The target is the regulatory protein Spx from Bacillota: MNFLFVEYPKCSTCQKAKKWLDAHGVSYDSRSIVEQNPSAAELKEWVARSGLPLKRFFNTSGRKYQALGLKDRLPQMSEAEQLELLATDGMLVKRPLLVGSGLVLAGFREKEWEAALEG

The starting binder is a nanobody (VHH): EVQLVESGGGLVQPGGSLRLSCAASGYTGSFSFMGWYRQAPGKGREFVAAIIEGVPPFYADSVKGRFTISRDNSKNTVYLQMNSLRAEDTAVYYCAADAKNSDEGFYWGQGTQVTVSS

Here is the predicted structure of the unmutated complex.
């Protein structure tokens, strides 16, 4: 099964995750979150496939997230509005993302990735 | 070199109005984000309002209904119309801008003083 690895290439966490995928023989194609930032439609599908809350797809430690005060503002926005906001700038999107036909993982958490990809 | 230049600050009585302007130069594209922040003495810089391409403007709760952010057709000048000013609005107001998909962080202006005093 071939995955889509959505990354910011300069991010050390993304580099660590890529090394982890390589070491575990996981097949993937890379996509830059800033050169080919995700669309609202893509994010909607990925959130649904992931089973995770939409807020997991925001880069909450990012400077742009904090500068816009999104922690307090997102609860006042609809899901559609939040998806449109995420699509305005790849730097607002959590990275890395691992996108498969049956699963989507948001952010590199080694234990979660081991559990999800076991088998 | 990108430069953001604010204007329109000054001294005003409570209940008065001011219109701030911020003009960007030295950037060849357009900013996907332009906004206003303010800093009162001894406080951190706080968000006031922002325009982001593709979504409605954002406002801090403390200014909703009193302040209106807008942008000119060139999208390199942003305005802040400040009505019903109060003493707590006294601060240095900073213009901020950011390019889409950039890891460089925000560009900031030098700030313009707004003083609301009777």
């Amino acid at each position: 099964m071939n995955f889509l690895f959505v990354e910011y290439p300069k991010c050390s966490t993304c580099q660590k995750a890529k090394k982890w995928l390589d070491a575990h023989g996981v097949s993937y194609d890379s996509r830059s979150i800033v050169e080919q930032n995700p669309s609202a439609a893509e994010l909607k599908e990925w959130v649904a496939r992931s089973g995770l809350p939409l807020k997991r797809f925001f880069n909450t430690s990012g400077r742009k997230y904090q500068a816009l005060g999104l922690k307090d503002r997102l609860p006042q926005m609809s899901e559609a509005e939040q998806l449109e906001l995420l699509a305005t700038d790849g730097m607002l999107v959590k990275r890395p993302l691992l996108v498969g036909s049956g699963l989507v993982l948001a952010g590199f958490r080694e234990k979660e990735w081991e559990a999800a990809l076991e088998g | 070199e990108v430069q953001l230049v604010e204007s329109g600050g000054g001294l005003v009585q409570p209940g008065g109005s001011l219109r701030l302007s911020c003009a960007a130069s030295g950037y060849t594209g357009s900013f996907s984000f332009m906004g206003w922040y303010r800093q009162a003495p001894g406080k951190g810089r706080e968000f006031v309002a922002a325009i982001i391409e593709g979504v409605p403007p954002f406002y801090a709760d403390s200014v909703k209904g009193r302040f209106t952010i807008s942008r000119d057709n060139s999208k390199n000048t942003v305005y802040l119309q400040m009505n019903s000013l109060r003493a707590e609005d006294t601060a240095v107001y900073y213009c901020a801008a950011d390019a889409k998909n950039s890891d460089e962080g925000f560009y900031w202006g030098q700030g313009t003083q707004v003083t609301v005093s009777s």

Residues are numbered sequentially along each chain, not by an antibody scheme. All structures and binding changes here are computational predictions, not measurements.

The site includes the target's helical residues Arg63, Lys64, Ala67, Leu68, Arg73, Glu84, Leu85 and Thr88, and its loop residues Tyr8, Lys10, Val34, Asn37 and Asp89. The nanobody meets them with all three CDR loops and part of its framework. Each variant is made from, and compared with, the best design so far, called the template.

## Variant 1: CDR1 and CDR3

If the F33W, N101I, S102E variant were built, would it be expected to outperform the template?

Result: Probably not; it falls far short. In the template, binder Phe33 rests on target Leu68, Asn101 hydrogen-bonds to the backbone of target Val34, Asp89 and Gly90, and Ser102 grazes target Met91. The variant has no reliable placement. Isoleucine cannot make side-chain hydrogen bonds, but any of the edits could be responsible.

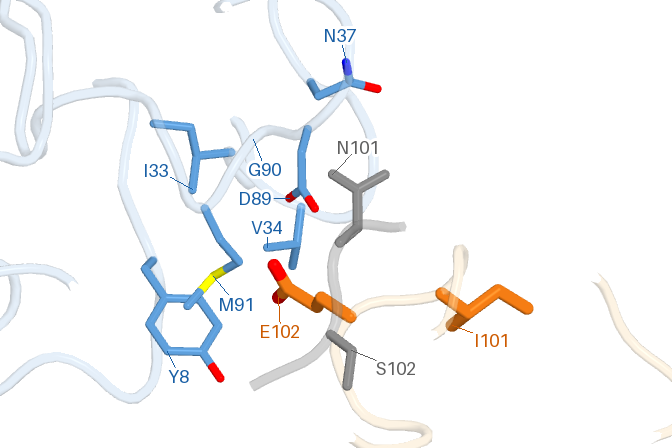
N101I and S102E, overlaid on the template's pose near target Val34, Asp89 and Met91, with old side chains gray, new ones orange and target residues blue. Each close-up shows one of several predicted models, with close polar atoms joined by dashes; the text counts only contacts that most of the models share.

## Variant 2: CDR1 and CDR3

Judge the S32T, F33R, A99V variant: does predicted binding drop?

Result: Yes, sharply. Binder Arg33 keeps the contact with target Leu68 and forms a salt bridge with Asp89, but brings a positive charge close to target Lys64. Binder Thr32 hardly engages, while Val99 gains a backbone hydrogen bond to that lysine. Charge repulsion may outweigh the new bonds, though no edit is tested alone.

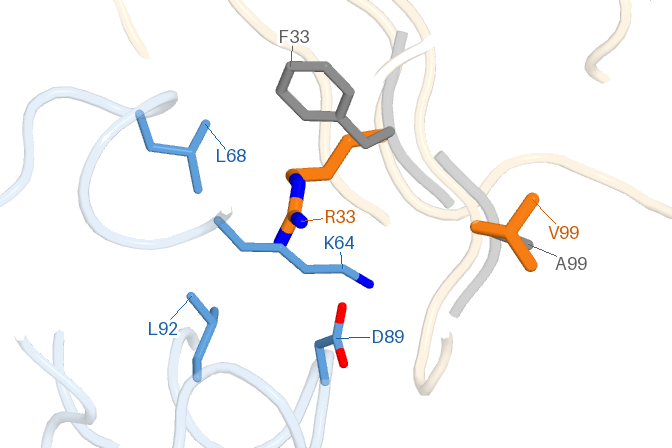
F33R and A99V with target Lys64, Leu68 and Asp89.

## Variant 3: CDR3

Is the N101R, S102G, F106S variant predicted to be better than, worse than or the same as the template?

Result: Much worse. No dependable binding pose emerges. The edits replace the binder's hydrogen-bonding Asn101, make the loop more flexible at 102 and remove the Phe106 ring that lies against target Lys64 and Ala67. Their effects cannot be separated.

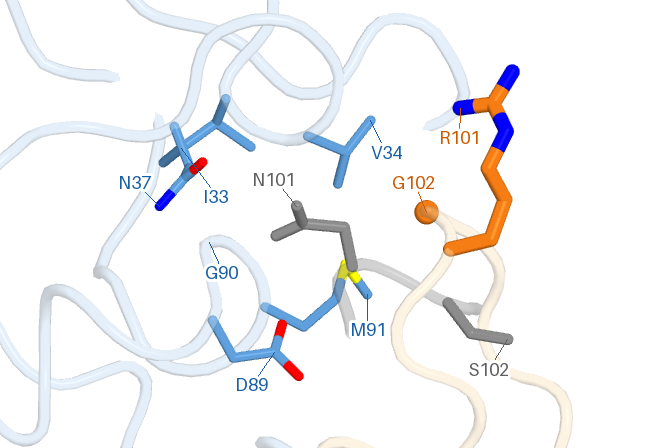
N101R and S102G, overlaid on the template's pose near target Val34, Asn37 and Asp89.

## Variant 4: position 32

Would the S32G variant be preferred over the template for engaging the target?

Result: Yes, it is predicted to bind better, and it becomes the template. Binder Ser32 only brushes target Lys64, and glycine makes no lasting contact. Binder Asn101 even loses its hydrogen bond to target Val34. These changes do not explain the gain; glycine may let CDR1 settle more comfortably.

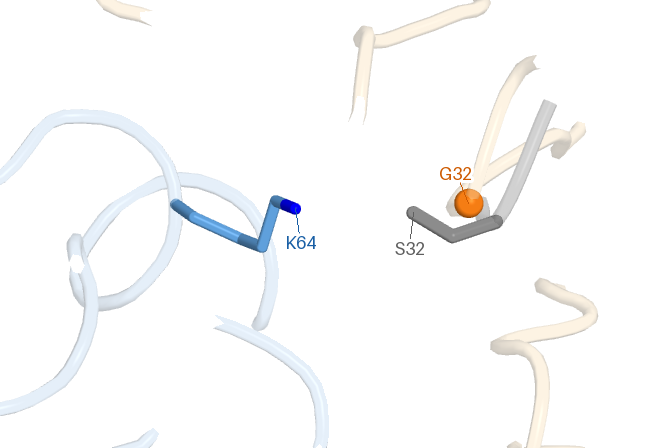
S32G beside target Lys64.

## Variant 5: all three CDRs

If the binder carried F33W, F58D and K100Y, would its modelled binding get stronger?

Result: No, it would weaken greatly, with no credible pose. Binder Phe58 lies against target Arg73, Met77 and Leu85, a largely nonpolar patch that probably suits aspartate poorly despite the arginine. Tryptophan also adds bulk by target Lys64 and Leu68, and tyrosine replaces the lightly engaged binder Lys100, so the cause is uncertain.

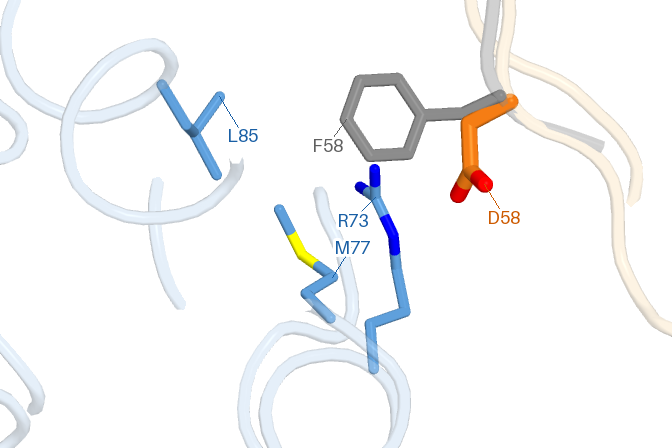
F58D with target Arg73, Met77 and Leu85.

## Variant 6: position 33

Would the F33Y variant be expected to beat the template?

Result: Probably not; it trails by a wide margin. Binder Phe33 contacts both target Lys64 and Leu68, whereas tyrosine keeps only Leu68. The binder's Phe47 also loses its hold on Leu68. The only addition is a hydroxyl, which suggests this spot has little tolerance for extra length or polarity.

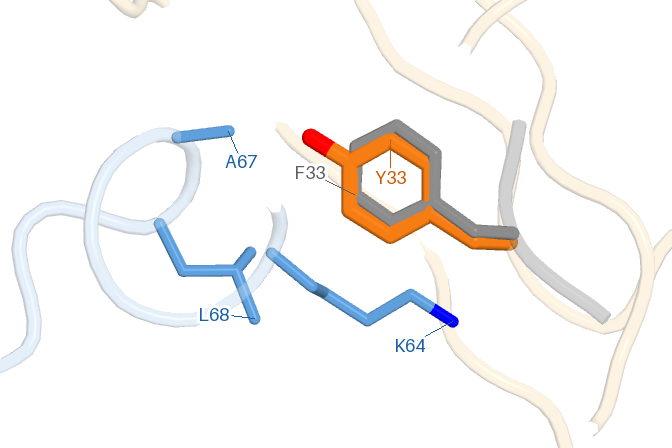
F33Y with target Lys64, Ala67 and Leu68.

## Variant 7: position 58

Judge the F58Y variant: does modelled binding fall?

Result: Yes, steeply. Phenylalanine sits against target Arg73, Met77 and Leu85, but with tyrosine the complex cannot be placed with confidence. The hydroxyl may crowd this patch or be buried without a hydrogen-bond partner.

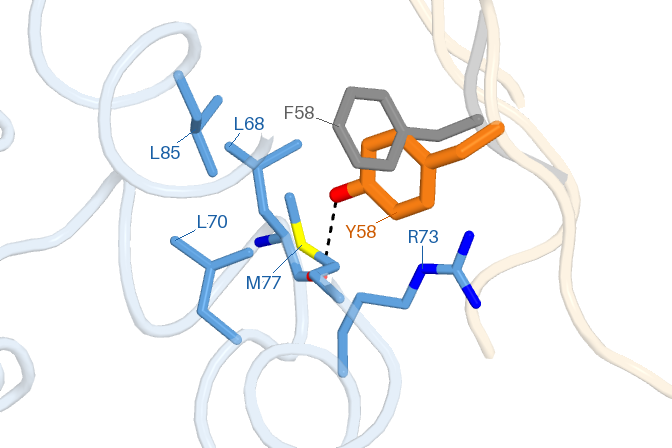
F58Y with target Leu68, Arg73, Met77 and Leu85.

## Variant 8: CDR2 and CDR3

Is the Y59I, N101S, F106I variant predicted to bind better, worse or the same?

Result: About the same, so the template stays. Binder Ile59 lacks the backbone hydrogen bond to target Arg73. Ser101 keeps target Val34 and Asp89 but loses Asn37 and Gly90, and Ile106 retains Arg63 but not Lys64 or Ala67. Target Leu68 trades binder Phe47 for Phe58, and binder Asp98 loses its salt bridge to target Lys64. These contacts are apparently not all essential.

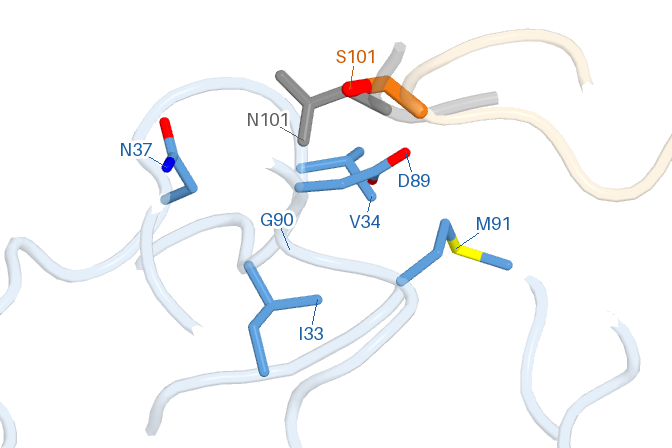
N101S with target Val34, Asn37, Asp89 and Gly90.

## Variant 9: CDR3

Would the predictions prefer the N101V, E104Y, G105Y variant to the template?

Result: No, they strongly prefer the template, and the variant finds no convincing pose. Valine removes the polar side chain at binder position 101, while two large rings replace residues that just skim target Arg63. Lost hydrogen bonding or a distorted loop could each contribute.

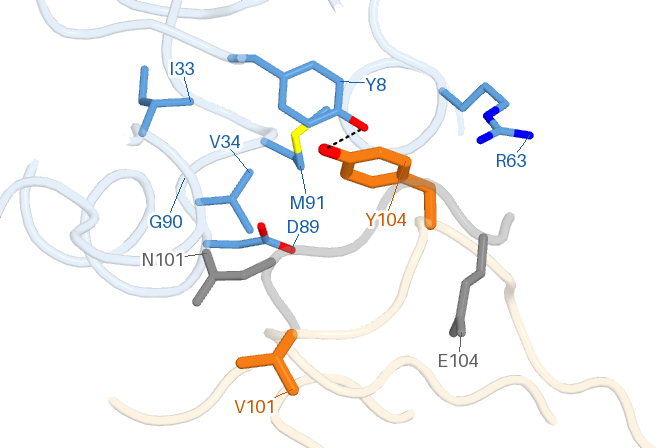
N101V and E104Y with target Val34, Arg63 and Asp89.

## Variant 10: position 59

If the binder carried Y59Q, would its predicted binding strengthen?

Result: No, it would weaken. Glutamine keeps the hydrogen bond that Tyr59 makes to target Arg73, since that bond uses the binder's backbone. The contacts therefore leave the decline unexplained.

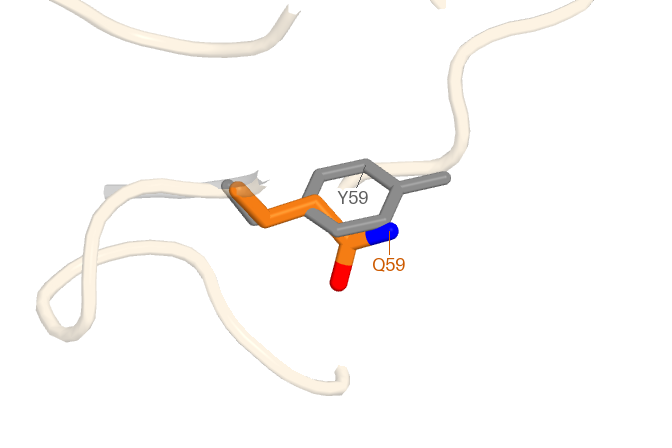
Y59Q, with no target residue near enough to draw.

## Variant 11: position 101

If the N101P variant were built, would it be expected to surpass the template?

Result: Probably not; it lags far behind and has no trustworthy pose. Binder Asn101 nestles against target Val34 and Asn37, bonding to Asp89 through its backbone and to Gly90 through its side chain. Proline has no backbone NH and restricts the loop's shape. Serine is tolerated in variant 8, so the backbone may matter more than the amide.

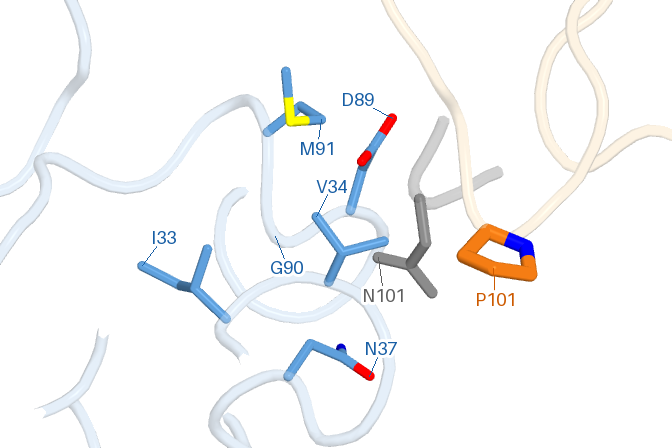
N101P with target Val34, Asn37, Asp89 and Gly90.

## Variant 12: position 59

Judge the Y59N variant: does computed binding decline?

Result: Yes, it declines. The backbone bond to target Arg73 again survives, but binder Phe106 loses contact with target Lys64. Both amides do worse, while isoleucine breaks even alongside other edits, so a more hydrophobic side chain here may support the nanobody's own structure.

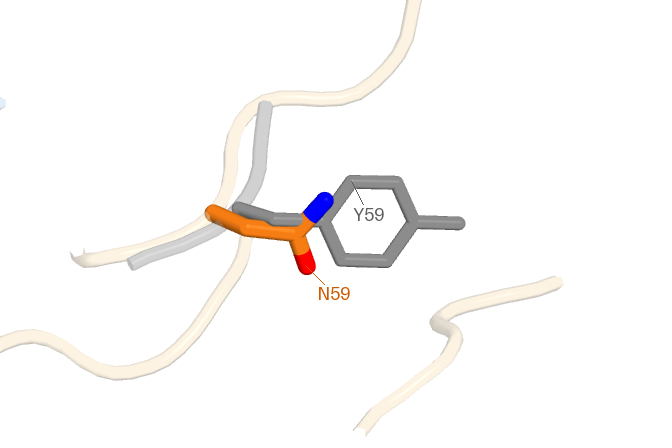
Y59N, with no target residue within drawing range.

## Variant 13: position 102

Is the S102W variant predicted to be better, worse or unchanged?

Result: Far worse. In the template, binder Ser102 makes a backbone hydrogen bond to target Arg63. With tryptophan, no reliable complex is found. The large ring probably does not fit where CDR3 runs close to the target.

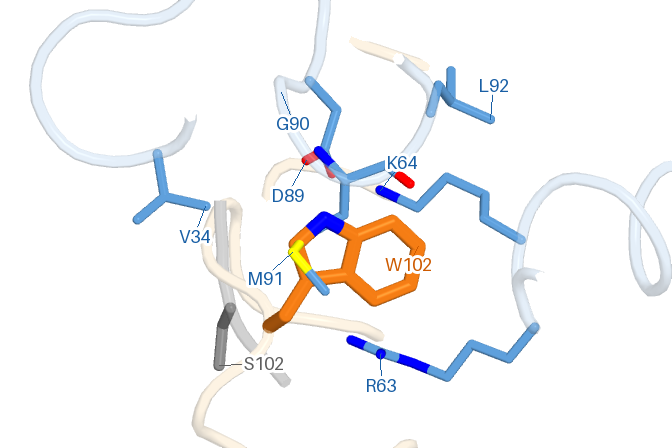
S102W, overlaid on the template's pose near target Arg63, Lys64 and Met91.

## Variant 14: all three CDRs

Would the F33L, F58L, G105P variant be preferred over the template?

Result: Yes, its predicted binding is better, and it becomes the template. Binder Leu33 keeps target Lys64 and Leu68, Leu58 keeps Arg73 but gives up Met77 and Leu85, and Pro105 still only skims Arg63. Binder Asp61 gains a hydrogen bond to target Gln76. Binder Asp103 takes over from Ser102 in bonding to target Arg63, while Asp98 loses its salt bridge there and its packing against target Lys64. Smaller hydrophobic side chains may seat better, and proline may stiffen CDR3, but no single edit can be credited.

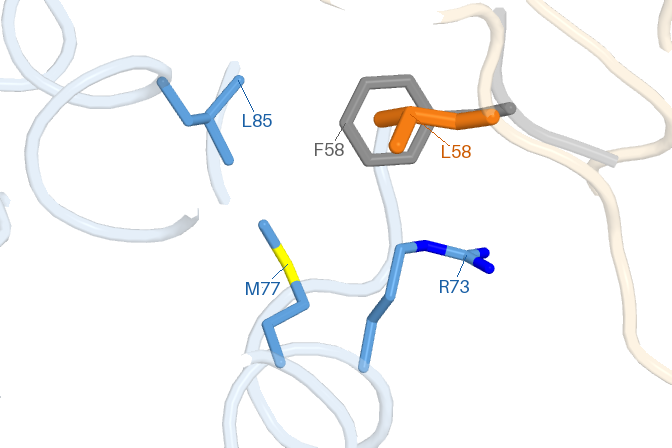
F58L with target Arg73, Met77 and Leu85.

## Variant 15: position 33

If the binder carried L33Y, would binding be expected to strengthen?

Result: No, it would weaken considerably. As in variant 6, tyrosine retains target Leu68 but loses target Lys64. The binder's own Lys64 gains a hydrogen bond to target Gln76, which does not compensate. The repeat supports a preference for a nonpolar side chain at 33.

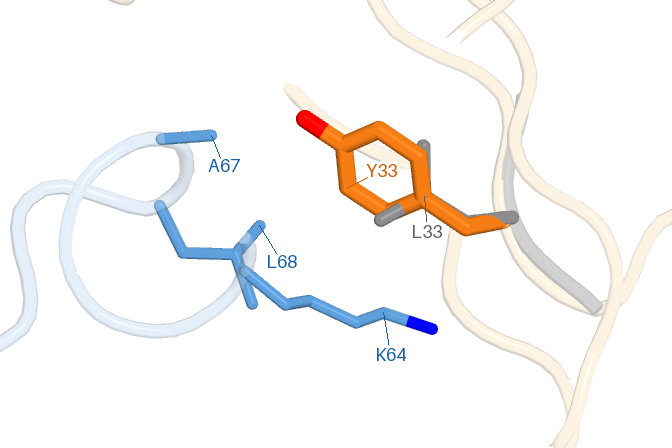
L33Y with target Lys64, Ala67 and Leu68.

## Variant 16: position 55

Would the V55S variant be expected to beat the template?

Result: Probably not; they are about even, and the template stays. Binder Val55 rests on target Glu84 and Thr88, whereas serine only grazes Leu85 and Thr88. The valine's packing seems to contribute little.

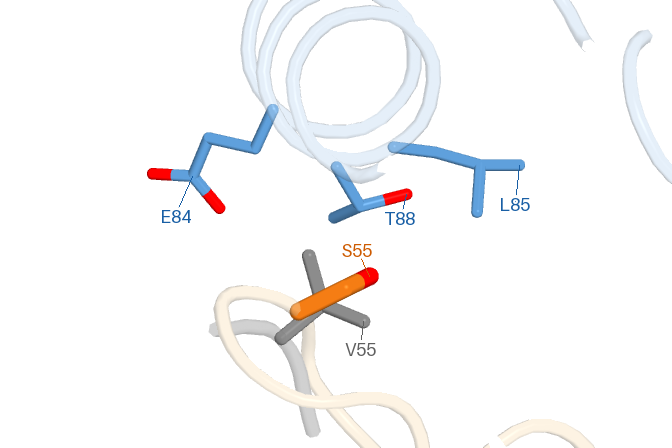
V55S with target Glu84, Leu85 and Thr88.

## What the target wants

The best design is variant 14, which carries S32G, F33L, F58L and G105P: EVQLVESGGGLVQPGGSLRLSCAASGYTGSFGLMGWYRQAPGKGREFVAAIIEGVPPLYADSVKGRFTISRDNSKNTVYLQMNSLRAEDTAVYYCAADAKNSDEPFYWGQGTQVTVSS

Its interface is modelled with confidence, and it is predicted to bind far better than the starting nanobody.

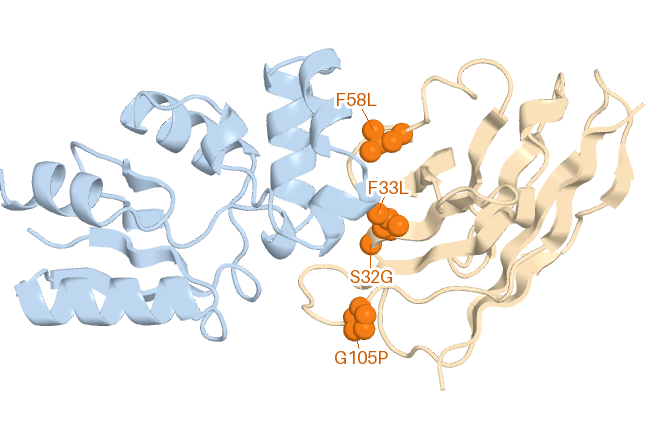
The whole final complex, with the target pale blue, the binder pale orange and side chains that differ from the start as orange spheres.

The predictions favor nonpolar contacts around target Leu68 and Arg73. Binder positions 33 and 58 accept leucine or phenylalanine, with leucine at both in the best design. Binder Phe47 and Ile52 also cover Leu68, and Tyr37 hydrogen-bonds to the backbone of target Ala67, though these three are never varied. Glycine is favored over serine at binder position 32, and position 55 accepts valine or serine.

In CDR3, the favored design is largely polar. Binder Asn101 bonds to target Asn37, Asp89 and Gly90, and a small polar residue seems to suit that position. The unedited binder Asp98 and Asp103 pair with target Lys64 and Lys10, respectively, while binder Phe106 covers Lys64 and Ala67.

The predictions argue against tyrosine at binder position 33 or 58, proline at 101, tryptophan at 102, and glutamine or asparagine at 59. Tryptophan or arginine at 33, aspartate at 58 and isoleucine, valine or arginine at 101 appear only in poorly performing combinations, so the case against them is weaker.